The target is a bacterial DUF2591 domain-containing protein.

Target sequence: MPWTIENALNDDAIERTEETPTGYSFWLKGIPTEIRVVLAVNPTNCGFNFYLSHYIHTPTQAGKYCPSRPWGDYEAYALHLAVTAITQHYKEAITAGHKPNENWLIANQNSI

Starting antibody Fv, with VH and VL each numbered sequentially: VH: QVQLQQSGTELKKPGASVKISCKATGYDFKEYPMEWIKQRPGHGLEWIGEILPGIGLINYNENFKGKATFTANTSSNTVYMQLSSLTSEDSAVYYCARRSGARRLKYWGQGTLVTVSA VL: DIVMTQSQKFMSTSVGDRVSVTCKASQNVYNSLAWYQEKPGQSPKTLIYSATNRASGVPDRFTGSASGTDFTLTITNVQSEDLAEYFCQQRAKAPLTFGGGTKLEIK

Backbone model:
């Protein structure tokens, strides 16, 4: 089934979302930090690149997660990939018994 | 009162170049992407590309690579598009248009007419 | 490139009528479709985004609808100020291509 913007943002780890001029922002439950996703056309592969304001590094990860393929074939799919790059690791930490912690979110030094 | 004020009409000879400006007022320039659109009579509208001035990201329509170059001056809140090696095919009205959401344009400049003739 | 086809280049209607402008995409655009209005001597104006959402300030007599790759801009109770050229644009995949336009006239 194709992804929609609504489905891409409908994640149990997310408390709040907001459309922005460049994409979408979301907030994880228990963490007040705004996570910004920039979506931009990819003229080479005809899809969309995503750019994250933060990477996530939780206690259950050996190091921060940096997506190796930061694009999707269409906008909502690219957004889905961006969201799960954060929420997948958040959920693993919650399931392992850790409390949400703002320090899990590491600002991207190539800042958006 | 968002405004996009474009530079005036240009009359050019083939082989020349032109630089069109789009000065933005009434909003936080770095927070909003700008797009450029070509309107040629009988050929409709063409998307030239986009610039995200806050992060310096520029994406071109493949058909305009080598033809169009975008720059921005954040201290003057101005986006520029340079067209190189002008031909009669480049005669058109060129618009800048500001995004208001990820999926929509809201504000359009008044257009800049470029005429290329021998 | 995704080809956007507006098969009617010209349409005539009368004040008070209902008219539909159509646009067909050559492949799935995931409802990432905009409609623009260009009145003579004016810049384009965004009417519809995401196939069905009216931009702010657009009268509710303008309605966007979608079925697969077929998109429709419907204008009910046409007014004299609706004389314009109407363009669709897909925004799903680069390049973000436009339809060829439909000029609406009132007789």
């Amino acid at each position: 089934m194709p992804w929609t913007i609504e489905n891409a943002l409908n994640d149990d780890a997310i408390e709040r979302t907001e459309e922005t001029p460049t994409g979408y922002s979301f907030w994880l439950k228990g963490i007040p930090t705004e996570i910004r996703v920039v979506l931009a056309v990819n003229p080479t592969n005809c899809g969309f690149n995503f750019y994250l304001s933060h990477y996530i590094h939780t206690p259950t990860q050996a190091g921060k997660y940096c997506p190796s393929r930061p694009w999707g074939d269409y906008e909502a799919y690219a957004l889905h990939l961006a969201v799960t790059a954060i929420t997948q690791h958040y959920k693993e930490a919650i399931t392992a018994g850790h409390k949400p912690n703002e320090n899990w979110l590491i600002a991207n030094q190539n800042s958006i | 009162q968002v405004q996009l004020q474009q530079s005036g009409t240009e009359l050019k000879k083939p082989g020349a170049s032109v630089k069109i400006s789009c000065k933005a007022t009434g909003y936080d320039f770095k927070e909003y992407p700008m797009e450029w659109i070509k309107q040629r009579p009988g050929h409709g509208l063409e998307w030239i590309g986009e610039i995200l001035p806050g992060i310096g990201l520029i994406n071109y329509n493949e058909n305009f690579k080598g033809k169009a170059t975008f720059t921005a001056n954040t201290s003057s809140n101005t986006v520029y598009m340079q067209l190189s090696s002008l031909t009669s095919e480049d005669s058109a009205v060129y618009y800048c248009a500001r995004r208001s959401g990820a999926r929509r344009l809201k504000y359009w400049g008044q257009g800049t007419l470029v005429t290329v003739s021998a | 490139d995704i080809v956007m086809t507006q098969s009617q280049k010209f349409m005539s209607t009368s004040v008070g009528d209902r008219v539909s402008v159509t646009c067909k995409a050559s492949q799935n655009v995931y409802n990432s479709l905009a409609w623009y209005q260009e009145k003579p001597g004016q810049s384009p104006k965004t009417l519809i985004y995401s196939a069905t959402n009216r931009a702010s300030g657009v009268p509710d007599r303008f309605t966007g609808s979608a079925s697969g790759t077929d998109f429709t801009l419907t204008i009910t109770n046409v007014q004299s100020e609706d004389l314009a050229e109407y363009f669709c644009q897909q925004r799903a995949k680069a390049p973000l291509t436009f339809g060829g336009g439909t000029k609406l006239e009132i007789k």

Every structure and every verdict on binding here comes from prediction, not measurement.

## Step 1: VL Ala94

Problem: VL Ala94 rests against target Val41. Does changing VL Ala94 to Leu give the target a stronger partner than the starting design?

Solution: No, a weaker one is predicted, and no reliable pose emerges. The space beside target Val41 may be too small for leucine. The starting design remains the running best.

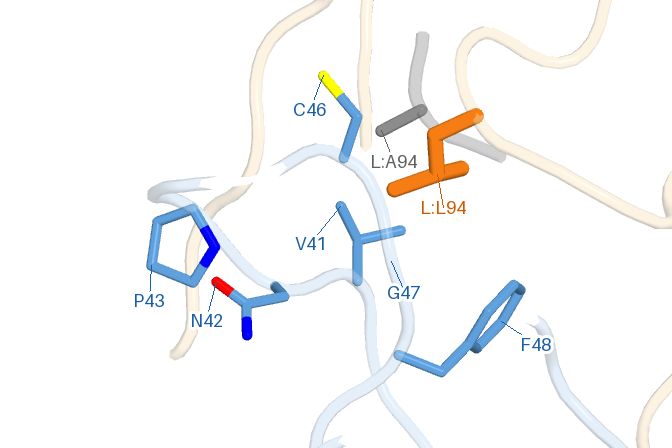
VL Ala94 to Leu near target Val41, Pro43 and Cys46, with the old side chain gray, the new one orange and target residues blue. Here and below, any dashes link polar atoms that lie close in one sampled model; the text goes by what most predictions agree on, which may be fewer bonds.

## Step 2: VH Glu50

Problem: VH Glu50 touches target Val41 and hydrogen-bonds to its backbone. What does VH Glu50 to Met do to affinity?

Solution: It lowers predicted affinity, so glutamate stays. The new pose is uncertain, but methionine cannot make the same hydrogen bond, which may matter in this design.

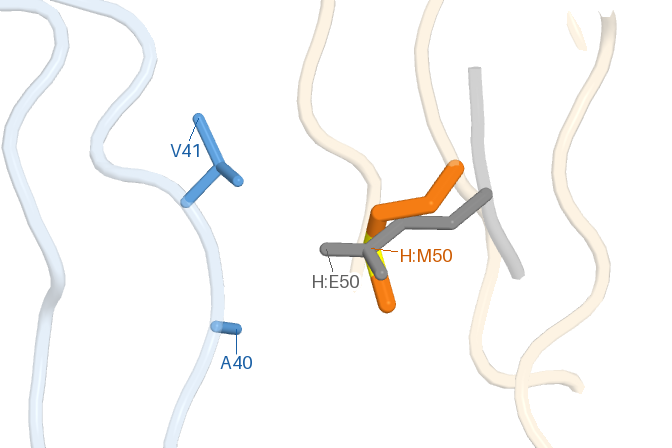
VH Glu50 to Met beside target Ala40 and Val41.

## Step 3: VH Ala102

Problem: In CDR-H3, VH Ala102 hydrogen-bonds through its backbone to target Glu19 and Thr20 and lies against Gly23 and Tyr24. If VH Ala102 to Ser were the only difference, would binding remain the same?

Solution: No, it is predicted to decrease, and the change is dropped. No dependable pose forms; a hydroxyl may be poorly accommodated where a methyl group fits.

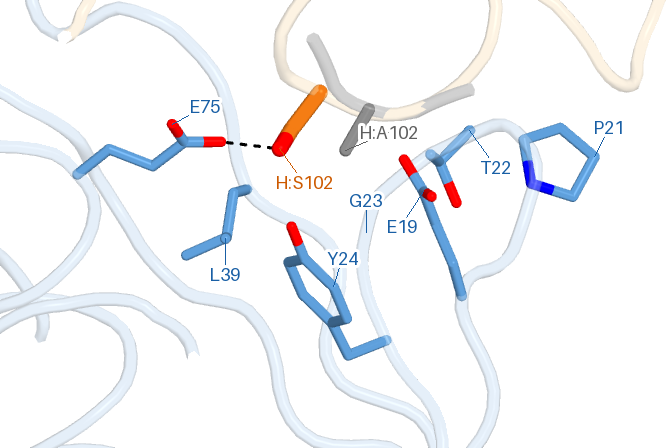
VH Ala102 to Ser among target Glu19, Gly23 and Tyr24.

## Step 4: VH Ala102 again

Problem: Leucine would put a larger nonpolar group where VH Ala102 meets target Gly23 and Tyr24. Would VH Ala102 to Leu be a step backward?

Solution: Yes, modelled binding worsens, and the binder's placement becomes unclear. With serine also disfavored, the site probably has little spare room. Alanine stays.

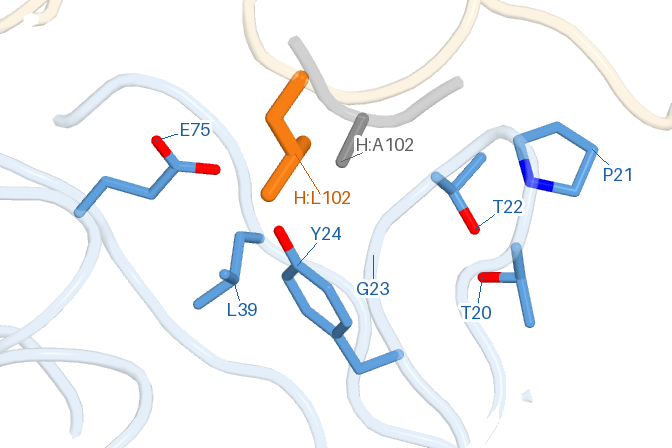
VH Ala102 to Leu near target Gly23, Tyr24 and Leu39.

## Step 5: Three aromatics and a serine

Problem: VH Leu57 contacts target Tyr51, VH Asn59 touches target Val41 and hydrogen-bonds to its backbone, VH Gly101 grazes target Glu19 through Pro21, and VL Tyr30 meets target Pro2 and Tyr74. Do VH Leu57 to Phe, VH Asn59 to Phe, VH Gly101 to Ser and VL Tyr30 to Trp together make a stronger partner?

Solution: No, the prediction is a weaker one with no settled pose, so none is kept. Added bulk or the loss of asparagine's hydrogen bond could contribute.

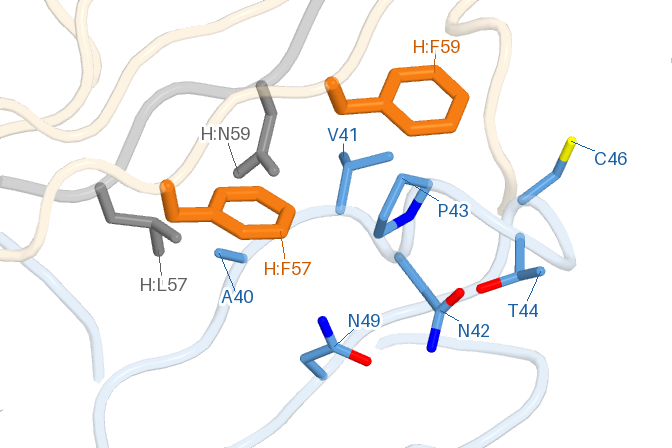
VH Asn59 to Phe and VH Leu57 to Phe near target Val41, Pro43 and Asn49.

## Step 6: VH Gly101

Problem: VH Gly101 only brushes target Glu19, Thr20 and Pro21. What does VH Gly101 to Ser alone do to affinity?

Solution: Computed affinity falls, and glycine stays. This change may account for some of the loss in step 5, though without a trustworthy pose the contacts cannot say why.

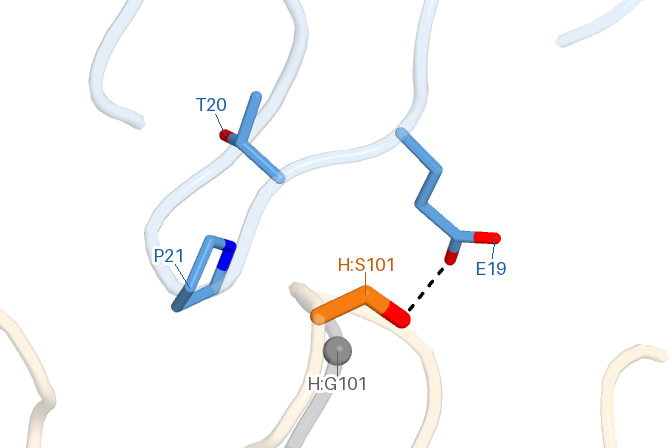
VH Gly101 to Ser beside target Glu19, Thr20 and Pro21.

## Step 7: CDR-H3 and VL Ser32

Problem: VH Arg103 touches target Ile5 and forms a salt bridge with Glu75. Fainter contacts join VH Arg99 to target Pro21, Thr22 and Leu39, VH Ser100 to target Pro21, and VL Ser32 to target Glu75. With VH Arg99 to Lys, VH Ser100 to Gly, VH Arg103 to Pro and VL Ser32 to Gly, would binding remain the same?

Solution: No, it is expected to decrease, and the set is discarded. The pose is unresolved. Removing the salt bridge is a plausible cause, but that change is not tested alone.

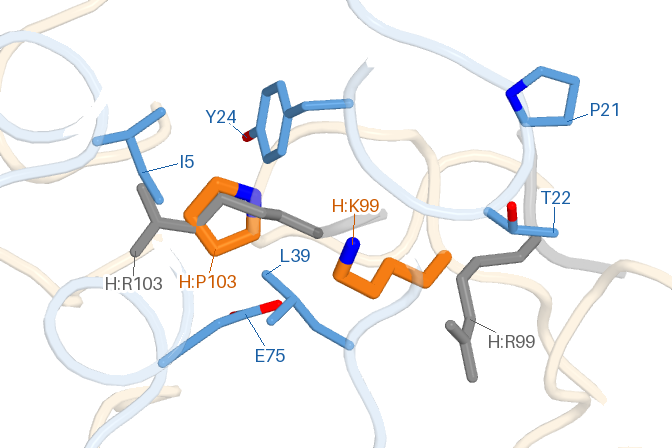
VH Arg103 to Pro and VH Arg99 to Lys near target Ile5, Leu39 and Glu75.

## Step 8: VL Asn53

Problem: VL Asn53, in CDR-L2, has no consistent contact with the target. Would VL Asn53 to Arg set the binder back?

Solution: No, it is a predicted step forward and joins the running best. VL Arg53 forms a salt bridge with target Glu6, and the VH Arg103 backbone gains a hydrogen bond to target Glu19. The long, positive side chain likely reaches acidic groups that asparagine cannot.

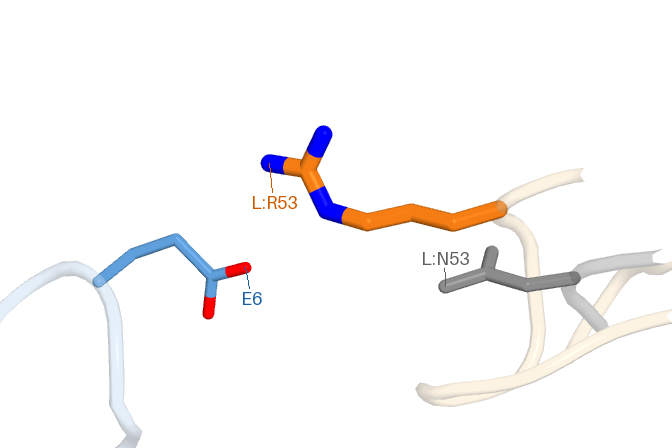
VL Asn53 to Arg with target Glu6.

## Step 9: Changes across three loops

Problem: VH Leu57 meets target Tyr51, VH Asn59 and VL Ala94 contact target Val41, and VH Arg99 skims target Pro21, Thr22 and Leu39. Do VH Leu57 to Val, VH Asn59 to Tyr, VH Arg99 to Tyr and VL Ala94 to Ile give the target a stronger partner?

Solution: No, a far weaker one is predicted, with no convincing pose, and all four are dropped. Crowding around target Val41 would fit step 1, although any of the changes could contribute.

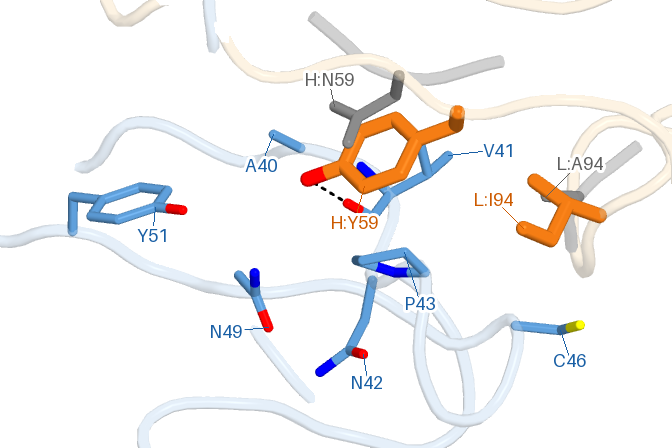
VH Asn59 to Tyr and VL Ala94 to Ile around target Val41, Pro43 and Cys46.

## Step 10: VH Gly101 again

Problem: VH Gly101 still makes only glancing contact with target Glu19, Thr20 and Pro21. How does VH Gly101 to Pro affect affinity?

Solution: Predicted affinity holds about steady, and the change is not adopted. Proline fits against all three residues, VH Arg103 reaches target Phe48, and VL Arg53 forms a salt bridge with target Glu19. However, VH Ala102 loses its hydrogen bond to target Glu19 and its contacts with Gly23 and Tyr24, so gains and losses may cancel.

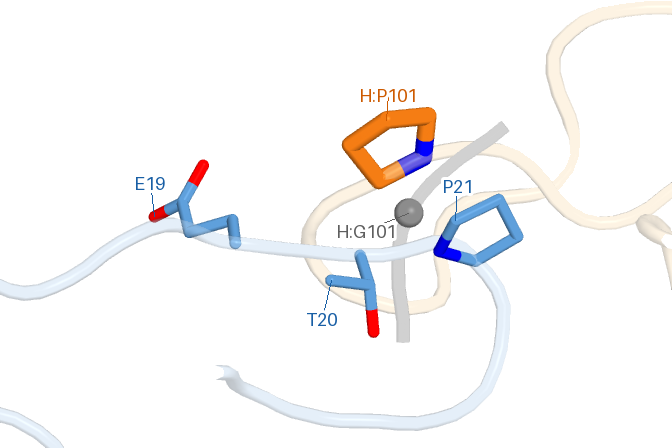
VH Gly101 to Pro beside target Glu19, Thr20 and Pro21.

## Step 11: CDR-H1, CDR-H3 and CDR-L3

Problem: VH Pro33 sits against target Pro21 and Thr22, VH Gly101 and Ala102 lie along the target stretch from Glu19 through Tyr24, and VL Lys93 now touches target Tyr74. With VH Pro33 to Val, VH Gly101 to Thr, VH Ala102 to Leu and VL Lys93 to Ser, would binding stay the same?

Solution: No, modelled binding drops sharply, and the running best stands. No reliable pose is found. The leucine, already unfavorable alone, is one likely contributor.

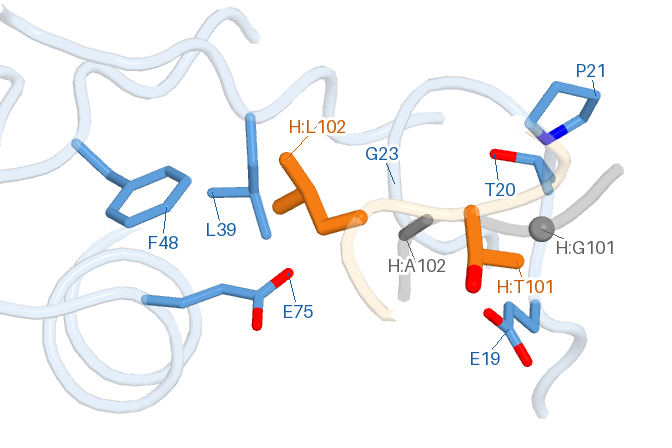
VH Ala102 to Leu and VH Gly101 to Thr, overlaid on the earlier design's pose, near target Glu19, Thr20 and Gly23.

## Step 12: VL Ser32

Problem: VL Ser32, in CDR-L1, lightly touches target Glu75. Would VL Ser32 to Asn be a step backward?

Solution: Yes, predicted binding worsens greatly, so serine stays. The pose is in doubt, but a larger side chain might crowd the spot where VH Arg103 meets target Glu75.

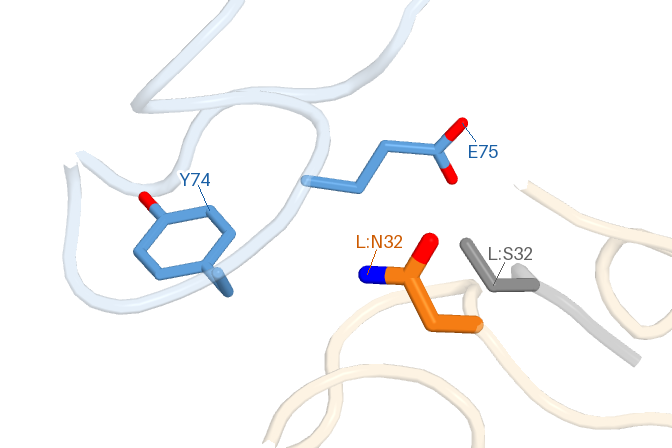
VL Ser32 to Asn near target Tyr74 and Glu75.

## Step 13: CDR-H1, CDR-H3 and CDR-L1

Problem: VH Pro33 contacts target Pro21 and Thr22, VH Ser100 grazes target Pro21, VH Ala102 hydrogen-bonds to target Glu19 and Thr20, and VL Ser32 brushes target Glu75. Do VH Pro33 to Gln, VH Ser100 to Gln, VH Ala102 to Leu and VL Ser32 to Glu make a stronger partner?

Solution: No, the computed partner is much weaker and cannot be placed with confidence. Nothing carries forward. The leucine is again suspect, and the new glutamate may repel target Glu75.

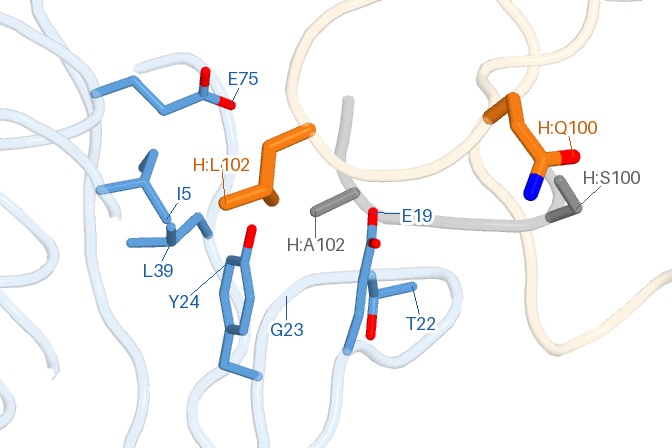
VH Ala102 to Leu and VH Ser100 to Gln near target Glu19, Tyr24 and Glu75.

## Step 14: CDR-H2, CDR-H3 and CDR-L3

Problem: Only light contacts link VH Gly54 with target Ile112, VH Ser100 with target Pro21, VH Gly101 with target Glu19 through Pro21, and VL Ala92 with target Phe48, Tyr74 and Glu75. What do VH Gly54 to Leu, VH Ser100 to Gln, VH Gly101 to Pro and VL Ala92 to Ser do to affinity?

Solution: They raise predicted affinity, and all four enter the running best. VH Leu54 presses against target Thr22 and Ile112, and VH Pro101 against target Glu19 through Pro21, while VH Gln100 and VL Ser92 make little contact.

Elsewhere, VH Glu31 gains a salt bridge with target Arg36, VH Ile55 meets target Val38, and VH Arg103 meets target Phe48. VH Trp47 and Glu50 lose their contacts with target Val41, including the hydrogen bond. Broader nonpolar packing may outweigh that loss. Proline alone is neutral in step 10, so the gain appears to need at least one of the other changes.

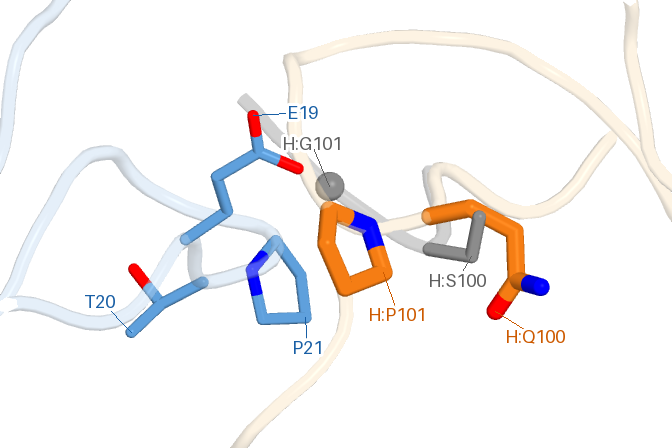
VH Gly101 to Pro and VH Ser100 to Gln beside target Glu19, Thr20 and Pro21.

## Step 15: VH Lys30

Problem: VH Lys30, in CDR-H1, makes no lasting contact with the target. If VH Lys30 to Thr were the only difference from the running best, would binding remain the same?

Solution: No, it is predicted to fall steeply, with no clear pose, so lysine stays. The contacts do not explain this; loop shape or overall charge might be involved.

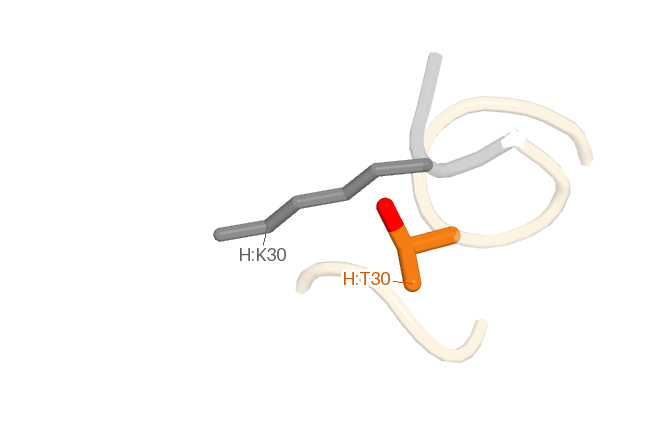
VH Lys30 to Thr, with no target residue close enough to draw.

## Step 16: VL Lys93

Problem: In the running best, VL Lys93 lies against target Cys46. Would VL Lys93 to Gly move the binder backward?

Solution: No, modelled binding improves, and glycine is carried forward. It scarcely touches target Cys46, but VH Arg103 gains a hydrogen bond to the backbone of target Leu39. Removing the long side chain may let the neighboring loops settle more favorably.

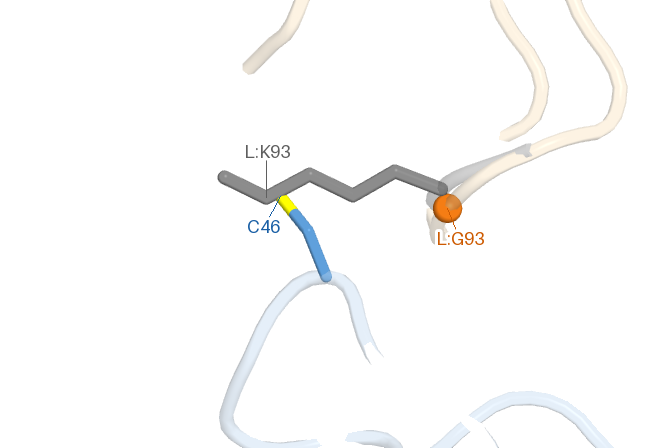
VL Lys93 to Gly beside target Cys46.

## Step 17: CDR-H2, CDR-L2 and CDR-L3

Problem: VH Ile55 contacts target Val38 and Tyr51, VL Arg53 now forms its salt bridge with target Glu19, and VL Ser92 and Gly93 skim target Phe48 and Cys46, respectively. Do VH Ile55 to Leu, VL Arg53 to Lys, VL Ser92 to Leu and VL Gly93 to Asp give the target a stronger partner?

Solution: No, a far weaker one is expected, with no dependable pose, and the set is dropped. Added bulk in CDR-L3 or lysine's shorter reach could matter, but the effects cannot be separated.

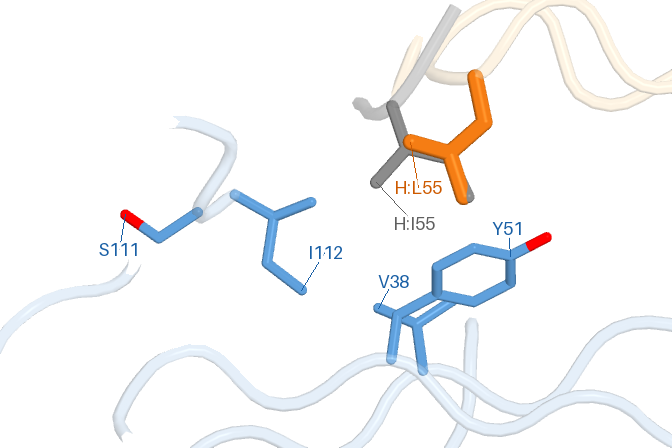
VH Ile55 to Leu near target Val38, Tyr51 and Ile112.

## Step 18: VL Tyr30

Problem: VL Tyr30 rests against target Tyr74. What does VL Tyr30 to Phe do to affinity?

Solution: Nothing meaningful in the prediction, so tyrosine stays. Phenylalanine keeps the contact with target Tyr74, suggesting that the hydroxyl adds little.

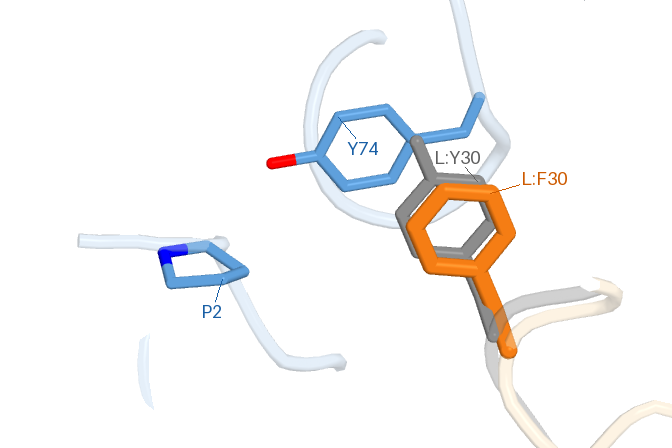
VL Tyr30 to Phe near target Pro2 and Tyr74.

The best design overall carries VH Gly54 to Leu, Ser100 to Gln and Gly101 to Pro, together with VL Asn53 to Arg, Ala92 to Ser and Lys93 to Gly. It is predicted to bind far better than the start, with a confidently modelled interface.

Final sequence: VH: QVQLQQSGTELKKPGASVKISCKATGYDFKEYPMEWIKQRPGHGLEWIGEILPLIGLINYNENFKGKATFTANTSSNTVYMQLSSLTSEDSAVYYCARRQPARRLKYWGQGTLVTVSA VL: DIVMTQSQKFMSTSVGDRVSVTCKASQNVYNSLAWYQEKPGQSPKTLIYSATRRASGVPDRFTGSASGTDFTLTITNVQSEDLAEYFCQQRSGAPLTFGGGTKLEIK

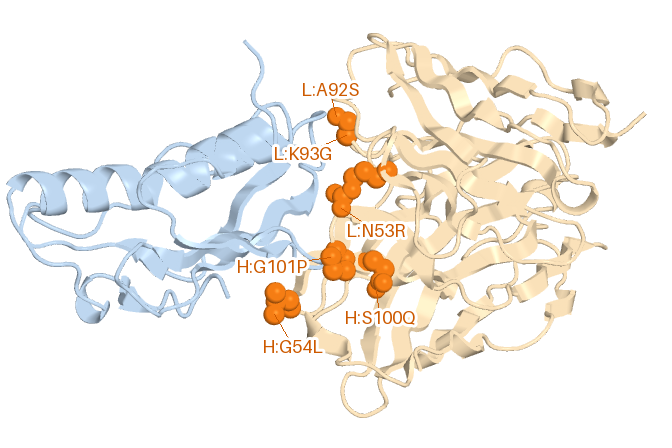
The whole final complex, with the target pale blue, the binder pale orange and side chains that differ from the start as orange spheres.

## What the predictions favor

The predictions favor close packing around the target loop from Thr20 through Thr22, supplied by VH Tyr32, Pro33, Leu54 and Pro101. On the target's strands, nonpolar VH Ile55 covers Val38 and Tyr51, while compact VH Asn59 and VL Ala94 meet Val41. Either tyrosine or phenylalanine at VL position 30 suits target Tyr74.

They also favor complementary charges. VL Arg53 pairs with target Glu19, and VH Glu31 with target Arg36. VH Arg103 lies against target Phe48 and Glu75 and hydrogen-bonds to the backbone of target Leu39. Of the retained changes, only VL Asn53 to Arg and VL Lys93 to Gly are shown to improve predicted binding individually.

The predictions argue against enlarging VH Ala102, VL Ala94 or VL Ser32. They also disfavor serine at VH position 101, where proline is tolerated, and methionine at VH position 50, at least in the starting design. They favor keeping VH Lys30, even though it has no steady contact with the target.